# Substitutions in a minibinder against a Chishuiella acetyltransferase

The target was an acetyltransferase (GNAT) domain-containing protein from Chishuiella, with this sequence: MIKRISRKNLDLEKYSTCLASAINYRIYAEYWYLDTLVGENWACYVWNDYEAIMPICYAKKLGIKYIIQPIYCQQLGVFHAENFSKEVFHQFEKKLHRNLVRSYHFNEENTVMFSPKGKHRVNQVLDISKSYDETFTSYSRNRRNEVRKAKKSNYKVVKVDKLDNFFRINADYDYLKKDQLEHKLTQSIINLVGLNIINVFEIYTEDEVLLGCQLEMISNNRIYNFAFARNQSEKNQQCSAFIIDFLIEKSSDKNLLFDFEGSMVTSINQFFKGFGTEEKNYTNYSNFSF

The starting design was an 84-residue minibinder: MKEIKKYTQKYEHKNYEFEVIIKSSDSEKVENLFKRFRKLIKKNPDQDPFVVRARMMEAINEIFDDDDDDDDDDVELKASKIDD

Folding the sequences together gives this model.
Amino acid sequence: MIKRISRKNLDLEKYSTCLASAINYRIYAEYWYLDTLVGENWACYVWNDYEAIMPICYAKKLGIKYIIQPIYCQQLGVFHAENFSKEVFHQFEKKLHRNLVRSYHFNEENTVMFSPKGKHRVNQVLDISKSYDETFTSYSRNRRNEVRKAKKSNYKVVKVDKLDNFFRINADYDYLKKDQLEHKLTQSIINLVGLNIINVFEIYTEDEVLLGCQLEMISNNRIYNFAFARNQSEKNQQCSAFIIDFLIEKSSDKNLLFDFEGSMVTSINQFFKGFGTEEKNYTNYSNFSF
Amino acid sequence: MKEIKKYTQKYEHKNYEFEVIIKSSDSEKVENLFKRFRKLIKKNPDQDPFVVRARMMEAINEIFDDDDDDDDDDVELKASKIDD
Repeated sequence: MIKRISRKNLDLEKYSTCLASAINYRIYAEYWYLDTLVGENWACYVWNDYEAIMPICYAKKLGIKYIIQPIYCQQLGVFHAENFSKEVFHQFEKKLHRNLVRSYHFNEENTVMFSPKGKHRVNQVLDISKSYDETFTSYSRNRRNEVRKAKKSNYKVVKVDKLDNFFRINADYDYLKKDQLEHKLTQSIINLVGLNIINVFEIYTEDEVLLGCQLEMISNNRIYNFAFARNQSEKNQQCSAFIIDFLIEKSSDKNLLFDFEGSMVTSINQFFKGFGTEEKNYTNYSNFSF
Repeated sequence: MKEIKKYTQKYEHKNYEFEVIIKSSDSEKVENLFKRFRKLIKKNPDQDPFVVRARMMEAINEIFDDDDDDDDDDVELKASKIDD
């Protein structure tokens, strides 16, 4: 039996236990992650006594409540054990379809195993449980050359606890300033750093010129390429490849999957593929238009 | 005890047809929903069809989304434009 439970009434311990043991765990479904993004404006469909969970986030406009996929929340869906049945998955899907859904993302495992209704979207992942040397060999020739060149430049990577430089150089990207989301997204990122969920790295030239800021998240055997801001006043083109390689190298040989948080933008997707990634599909569902 | 029955109703609103299909053993819930839909349409003849659909979905969830209910109620709402 599937029940919808409001965030307020959710048994957080049972919810967290189900998520932590799910074959398709994603940090995005952690209750404290969703709380940061949408406050109490979410609920969860729960099968039996939390044997599977499906978090759903809401927005409200003109008195109408509808399901949205928050920014910085690439994948949700039904989180479940290995023996979870297609029949129960489709019961969750029917529950979802009874809502007004602007956008909802079923994770990669839901997509492969159960083929939910919707359009495929692309992610890139890389198994980095091997040694760094083995992983580096799987990069494309062009990517290996870019990383080798960047390493000769003696860049310095500093882990920091503050976001002032990230927001300073990221403010040169108009998309955050345009959408009135800037304040809320800024506060969400600040809160996640304060909870030690997001790691912040700054990249400098040998002469202490800031080249960029990289944000990452690590949870439950998965490392996420959360955000990168490049200092566009500096035309050093190798910085993006260098910092991703840095994240891979420091986390290699640690039973981790590197999640690039892939893009539907072709050039970004091709850039990620240069690291020898595996392409994964997830599913976007919407019934917002007729 | 009670047998699961299938109910179908159609509603027209501003060039859109809304069809609701219900499988339920609880005829009171079904009749409450149908009463709610009739009232919604009658009271809102000029309302945007998108808003009407949203209110119908809300009513479905309010009537059928009972935390204590073990019934396998199946409610589907379809919307289509008539001029095709």

The binder's second helix supplied most of the starting interface. Its Phe50 lay against target Leu100, Phe288 and Phe290, its Val51 and Ala54 against target Ile64, and its Met57 against target Arg98, Asn99 and Leu100. Binder Arg53 hydrogen-bonded to the backbone of target Asn287 and Phe288. An aspartate-rich loop led on to the binder's third strand, where Asp74 formed a salt bridge with target Lys94.

All structures and changes in binding described here came from computation, not experiment. Each mutant was made from the best design so far, called the template, and compared with it. Substitutions always refer to the binder.

1. The substitution p.Asp73Gly left predicted binding about the same. Asp73, in the acidic loop, had only grazed target Arg98. Glycine formed a backbone hydrogen bond to that arginine, and binder Asn61 gained a hydrogen bond to target Arg4. Glycine lets a backbone adopt more conformations, but the added flexibility may have offset the new bonds. The starting design remained the template.

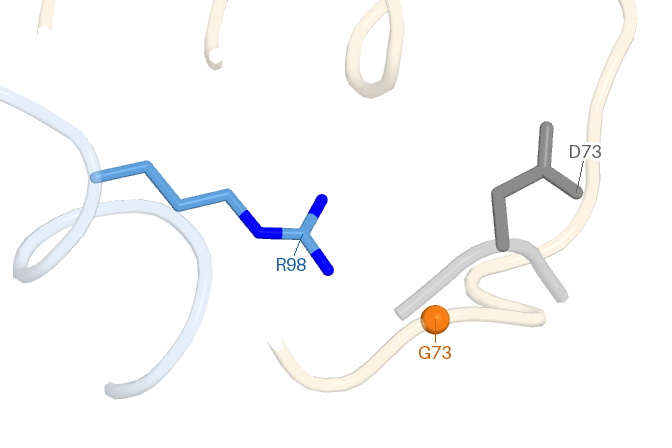
The p.Asp73Gly site beside target Arg98, with the old side chain in gray, the new residue in orange and the target's residues in blue. Only one of the repeated predictions is pictured each time, with dashes for its possible hydrogen bonds; the text follows the consensus of the predictions, so the two can differ.

2. With p.Asp67Tyr, the modelled interface neither improved nor deteriorated appreciably. Asp67, in the same loop, had no persistent contact with the target, whereas the larger tyrosine reached target Met1 and Lys3. An aromatic ring can rest against the aliphatic parts of such side chains, but this contact at the target's amino terminus was perhaps too peripheral to matter. The template was kept.

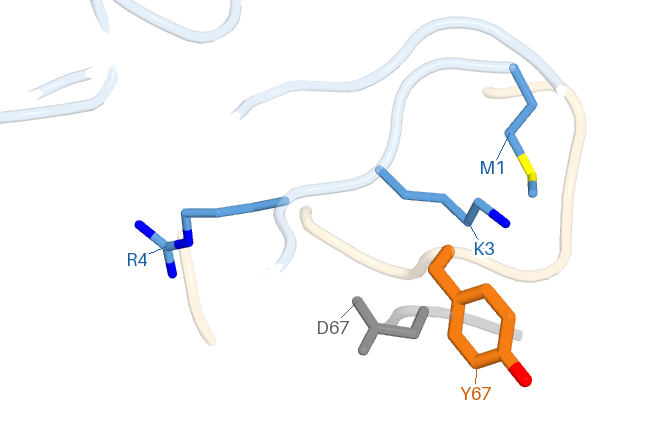
The p.Asp67Tyr substitution with target Met1, Lys3 and Arg4.

3. Predicted binding was far weaker after p.Phe50Tyr. In the template, this helix position nestled among target Leu100, Phe288 and Phe290; the mutant could not be placed on the target with confidence. Tyrosine differs from phenylalanine by just a hydroxyl group, which needs both room and a hydrogen-bonding partner. This hydrophobic cluster probably offered it neither, and the substitution was discarded.

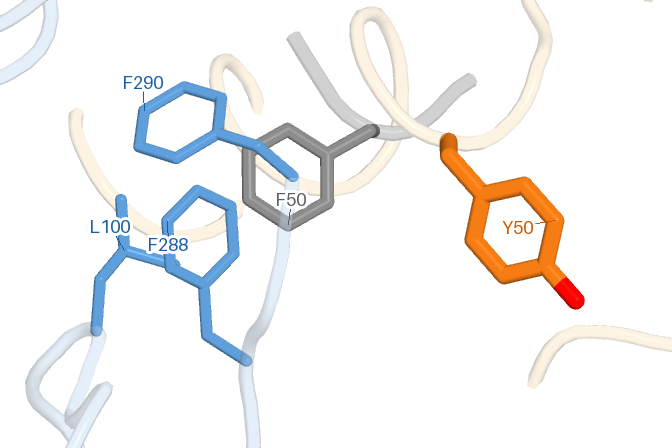
The p.Phe50Tyr substitution with target Leu100, Phe288 and Phe290.

4. The mutant p.Asp69Asn was expected to have much the same affinity as the template. Both aspartate and asparagine made only glancing contact with target Met1 from the loop. The exchange removed a negative charge while preserving size, suggesting that this charge contributed little. It was not carried forward.

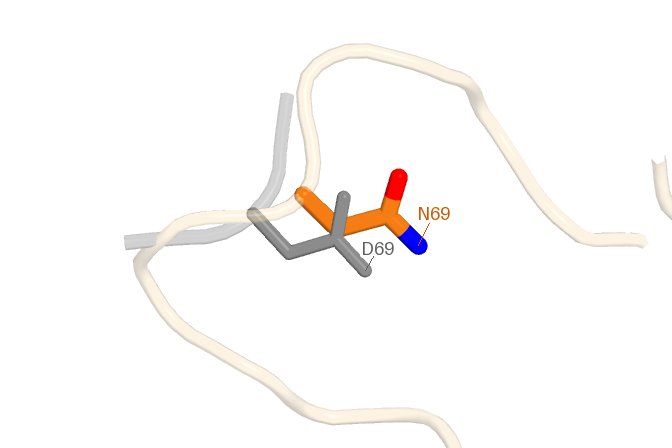
The p.Asp69Asn substitution, with no target residue near enough to be drawn.

5. Introducing p.Ala54Arg made the modelled interface deteriorate sharply. Ala54, one helical turn from Phe50, had packed its methyl group against target Ile64. With arginine there, no reliable binding arrangement emerged. A long, charged side chain presumably could not fit where the helix approached a hydrophobic residue so closely. Alanine was retained.

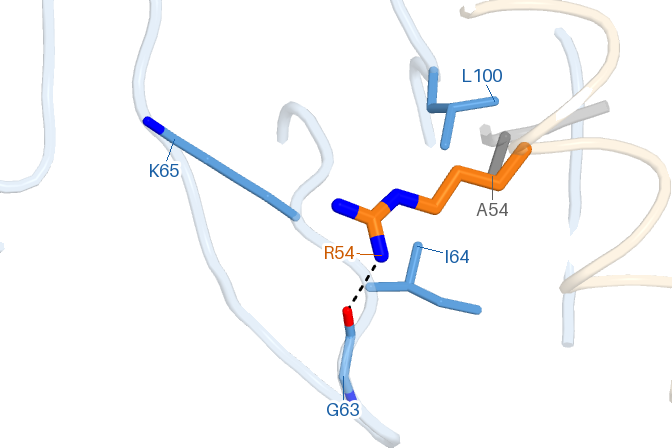
The p.Ala54Arg substitution with target Gly63, Ile64, Lys65 and Leu100.

6. The substitution p.Asp67Asn had little effect on predicted binding. Where aspartate had made no lasting contact, asparagine brushed target Lys3. Together with the tyrosine mutant, this suggested that position 67 could accept quite different side chains without contributing much to the interface. The template stayed as it was.

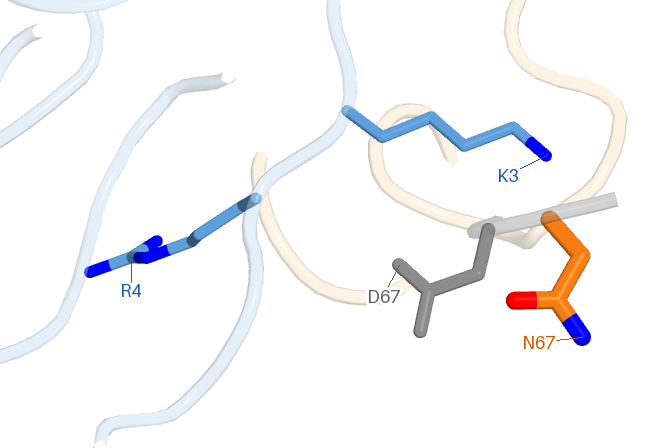
The p.Asp67Asn substitution with target Lys3 and Arg4.

7. For p.Val75Ile, in the third strand, expected affinity was essentially unchanged. Isoleucine, like valine, scarcely reached target Arg98, although binder Asn61 now packed against that residue. Both side chains are beta-branched and suit a strand, and the extra carbon apparently found little to cover. Valine stayed in the template.

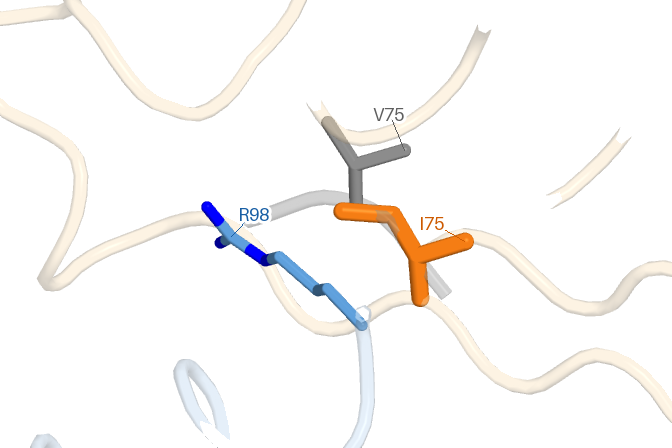
The p.Val75Ile substitution beside target Arg98.

8. Combining p.Asp67Thr with p.Asp70Ile gave weaker predicted binding. In the template, Asp67 had no stable partner and Asp70 lightly touched target Met1, so the old contacts did not explain why the mutant's placement became uncertain. Two beta-branched residues may have restricted the loop, or losing two negative charges near target Lys3 and Arg4 may have mattered. Tolerance of other residues at 67 cast some suspicion on Ile70, but neither substitution was tested alone. Both were dropped.

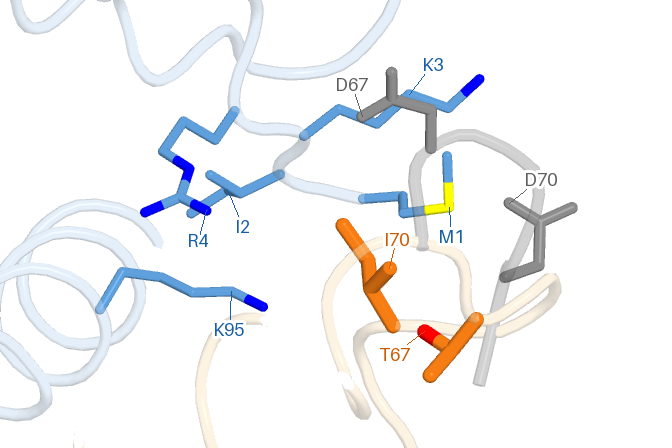
The p.Asp70Ile and p.Asp67Thr substitutions laid onto the template's pose, with target Met1, Ile2, Lys3, Arg4 and Lys95.

9. The substitution p.Phe50Glu was expected to reduce affinity greatly. It removed the ring that had contacted target Leu100, Phe288 and Phe290, and the model no longer settled on a credible complex. Burying a carboxylate among nonpolar groups is costly because it must shed water without finding a compensating partner. As with tyrosine, the likely lesson was that this cluster disfavored polar groups. Phe50 was kept.

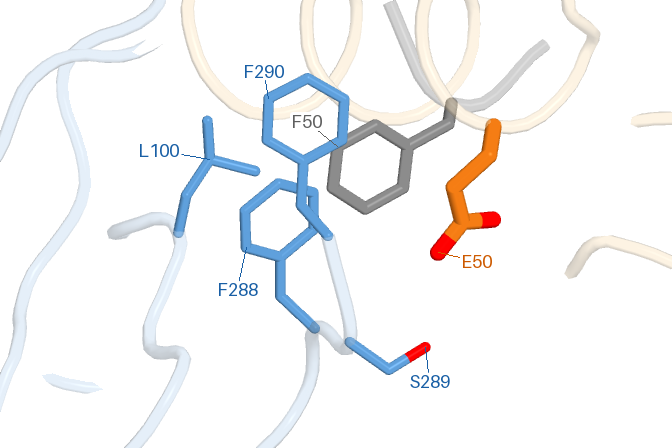
The p.Phe50Glu substitution with target Leu100, Phe288, Ser289 and Phe290.

10. When p.Phe50Tyr was paired with p.Asn61Lys, the modelled interface deteriorated severely. The template's Phe50 had packed into the hydrophobic cluster, and its Asn61, farther along the helix, had hydrogen-bonded to target Asn99. The mutant's position on the target was too uncertain to assign new contacts. Since p.Phe50Tyr alone had caused a similar decline, the result showed only that Lys61 did not rescue it. Neither substitution was adopted.

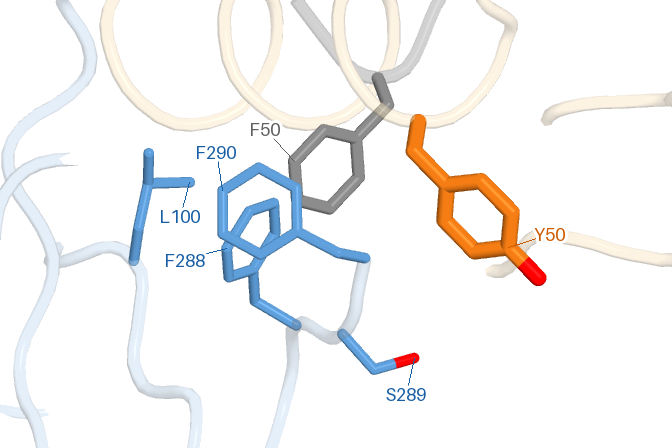
The p.Phe50Tyr substitution in the double mutant, with target Leu100, Phe288, Ser289 and Phe290.

11. With p.Lys78Leu, predicted binding was far stronger. Lys78, in the third strand, had made no sustained contact, whereas leucine packed against target Asn287, and the binder shifted on the target. Binder Asp48 now met target Leu62, and Phe50 added contacts with target Lys61 and Tyr66. In exchange, binder Val51 left target Ile64, while Arg53 lost its packing on target Phe290 and its hydrogen bond to the Phe288 backbone. A compact, uncharged side chain may have let the strand settle against the target's carboxy-terminal segment, with part of the benefit arising from the more fully surrounded Phe50. This mutant became the template.

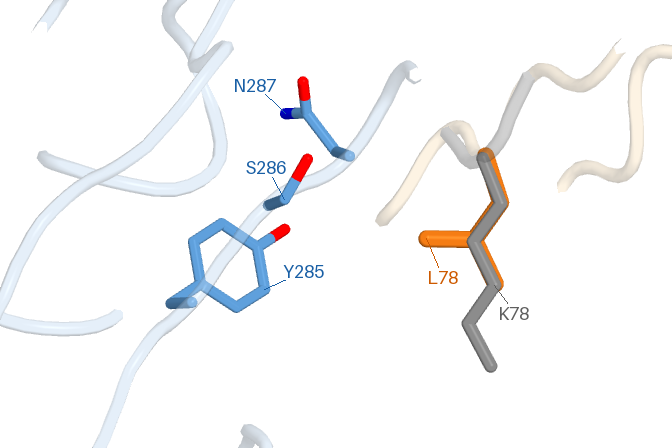
The p.Lys78Leu substitution, with the old binder laid onto the new pose beside target Tyr285, Ser286 and Asn287.

12. Adding p.Arg53Met and p.Asp72Lys to the new template improved the modelled interface greatly. Arg53, in the second helix, had packed against target Leu100 and hydrogen-bonded to Asn287, including its backbone. Methionine gave up those bonds but packed against target Leu100, Asn287 and Phe288. Its flexible, nonpolar chain plausibly suited the edge of the hydrophobic cluster better than a charged guanidinium group. At loop position 72, both aspartate and lysine only skimmed target Lys94. The contacts therefore pointed toward Met53, but no mutant separated the two substitutions, and the charge reversal could also have contributed. Both entered the template.

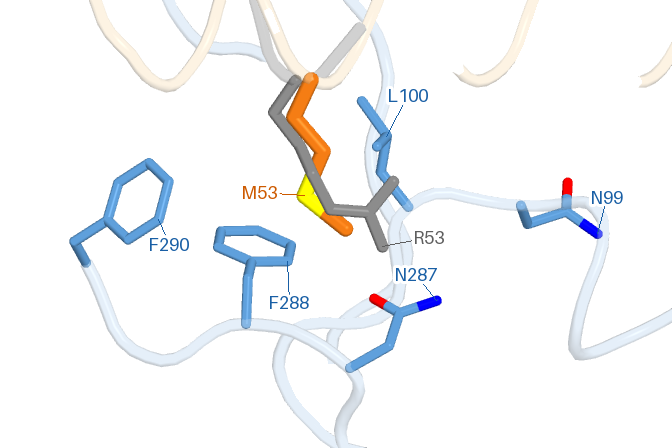
The p.Arg53Met substitution with target Asn99, Leu100, Asn287, Phe288 and Phe290.

13. Predicted binding stayed roughly level with p.Ser80Asn. Ser80, in the third strand, had no consistent target contact, and the longer asparagine formed a hydrogen bond to target Ser289. Such a bond may add little when it merely replaces bonds to water. The template was unchanged.

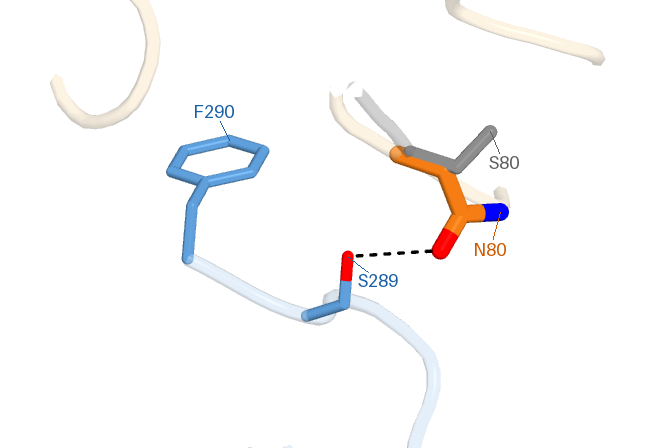
The p.Ser80Asn substitution with target Ser289 and Phe290.

14. Together, p.Asn15Asp and p.Ser80Asn were expected neither to enhance nor to reduce affinity noticeably. Loop position 15 and strand position 80 lacked steady target contacts both before and after substitution, although binder Phe18 gained packing against target Phe290. The hydrogen bond from Asn80 to target Ser289 did not recur, suggesting that it had been marginal. Neither substitution was kept.

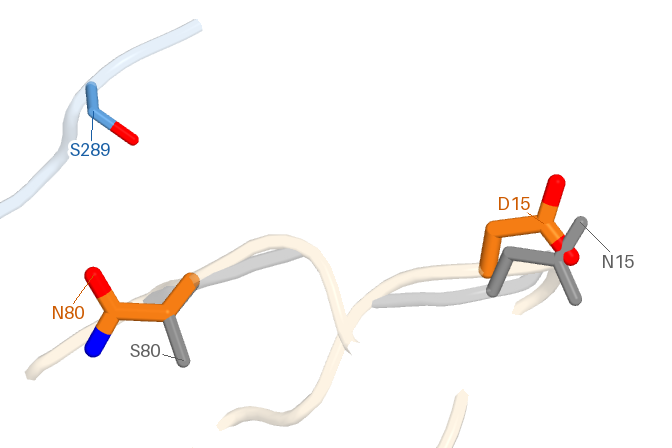
The p.Ser80Asn and p.Asn15Asp mutant, with target Ser289.

The best design overall was mutant 12, carrying p.Arg53Met, p.Asp72Lys and p.Lys78Leu. Its interface was modelled with confidence, and its predicted binding was far stronger than that of the starting design. Its sequence was: MKEIKKYTQKYEHKNYEFEVIIKSSDSEKVENLFKRFRKLIKKNPDQDPFVVMARMMEAINEIFDDDDDDDKDDVELLASKIDD

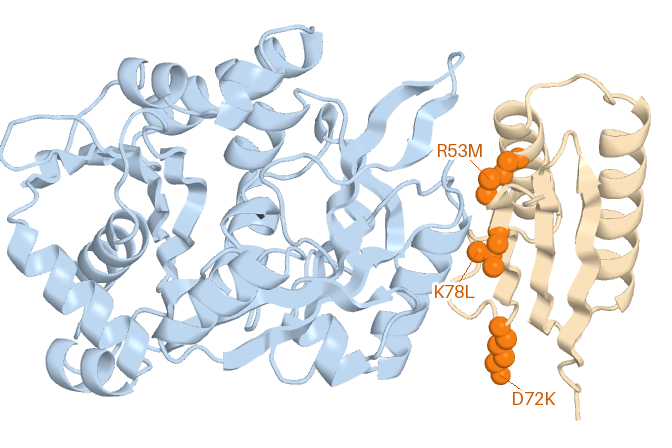
The whole final complex, with the target in pale blue, the binder in pale orange and the side chains that differ from the start as orange spheres.

For this target, the predictions favored a binder that covered the hydrophobic surface formed by target Ile64, Leu100, Phe288 and Phe290. The binder's second helix did most of this, with the nonpolar ring of Phe50 at the center, small Ala54 against Ile64, and flexible Met53 and Met57 against Leu100. Met53 was favored only in company with Lys72. In the third strand, the predictions preferred leucine to lysine at 78, beside target Asn287, while Ala79 made a backbone-to-backbone hydrogen bond with that same residue. Binder Tyr16, Pro49 and Ala79 surrounded target Phe290.

Polar contacts bordered this core, including a hydrogen bond from binder Asn61 to target Arg98 and a salt bridge from binder Glu76 to target Lys117, though their individual worth was not established. The predictions argued against a hydroxyl or a charge at 50, a bulky charged residue at 54, and the pairing of Thr67 with Ile70. They offered little reward for extra peripheral contacts from the acidic loop or position 80, and favored close nonpolar packing in and beside the core.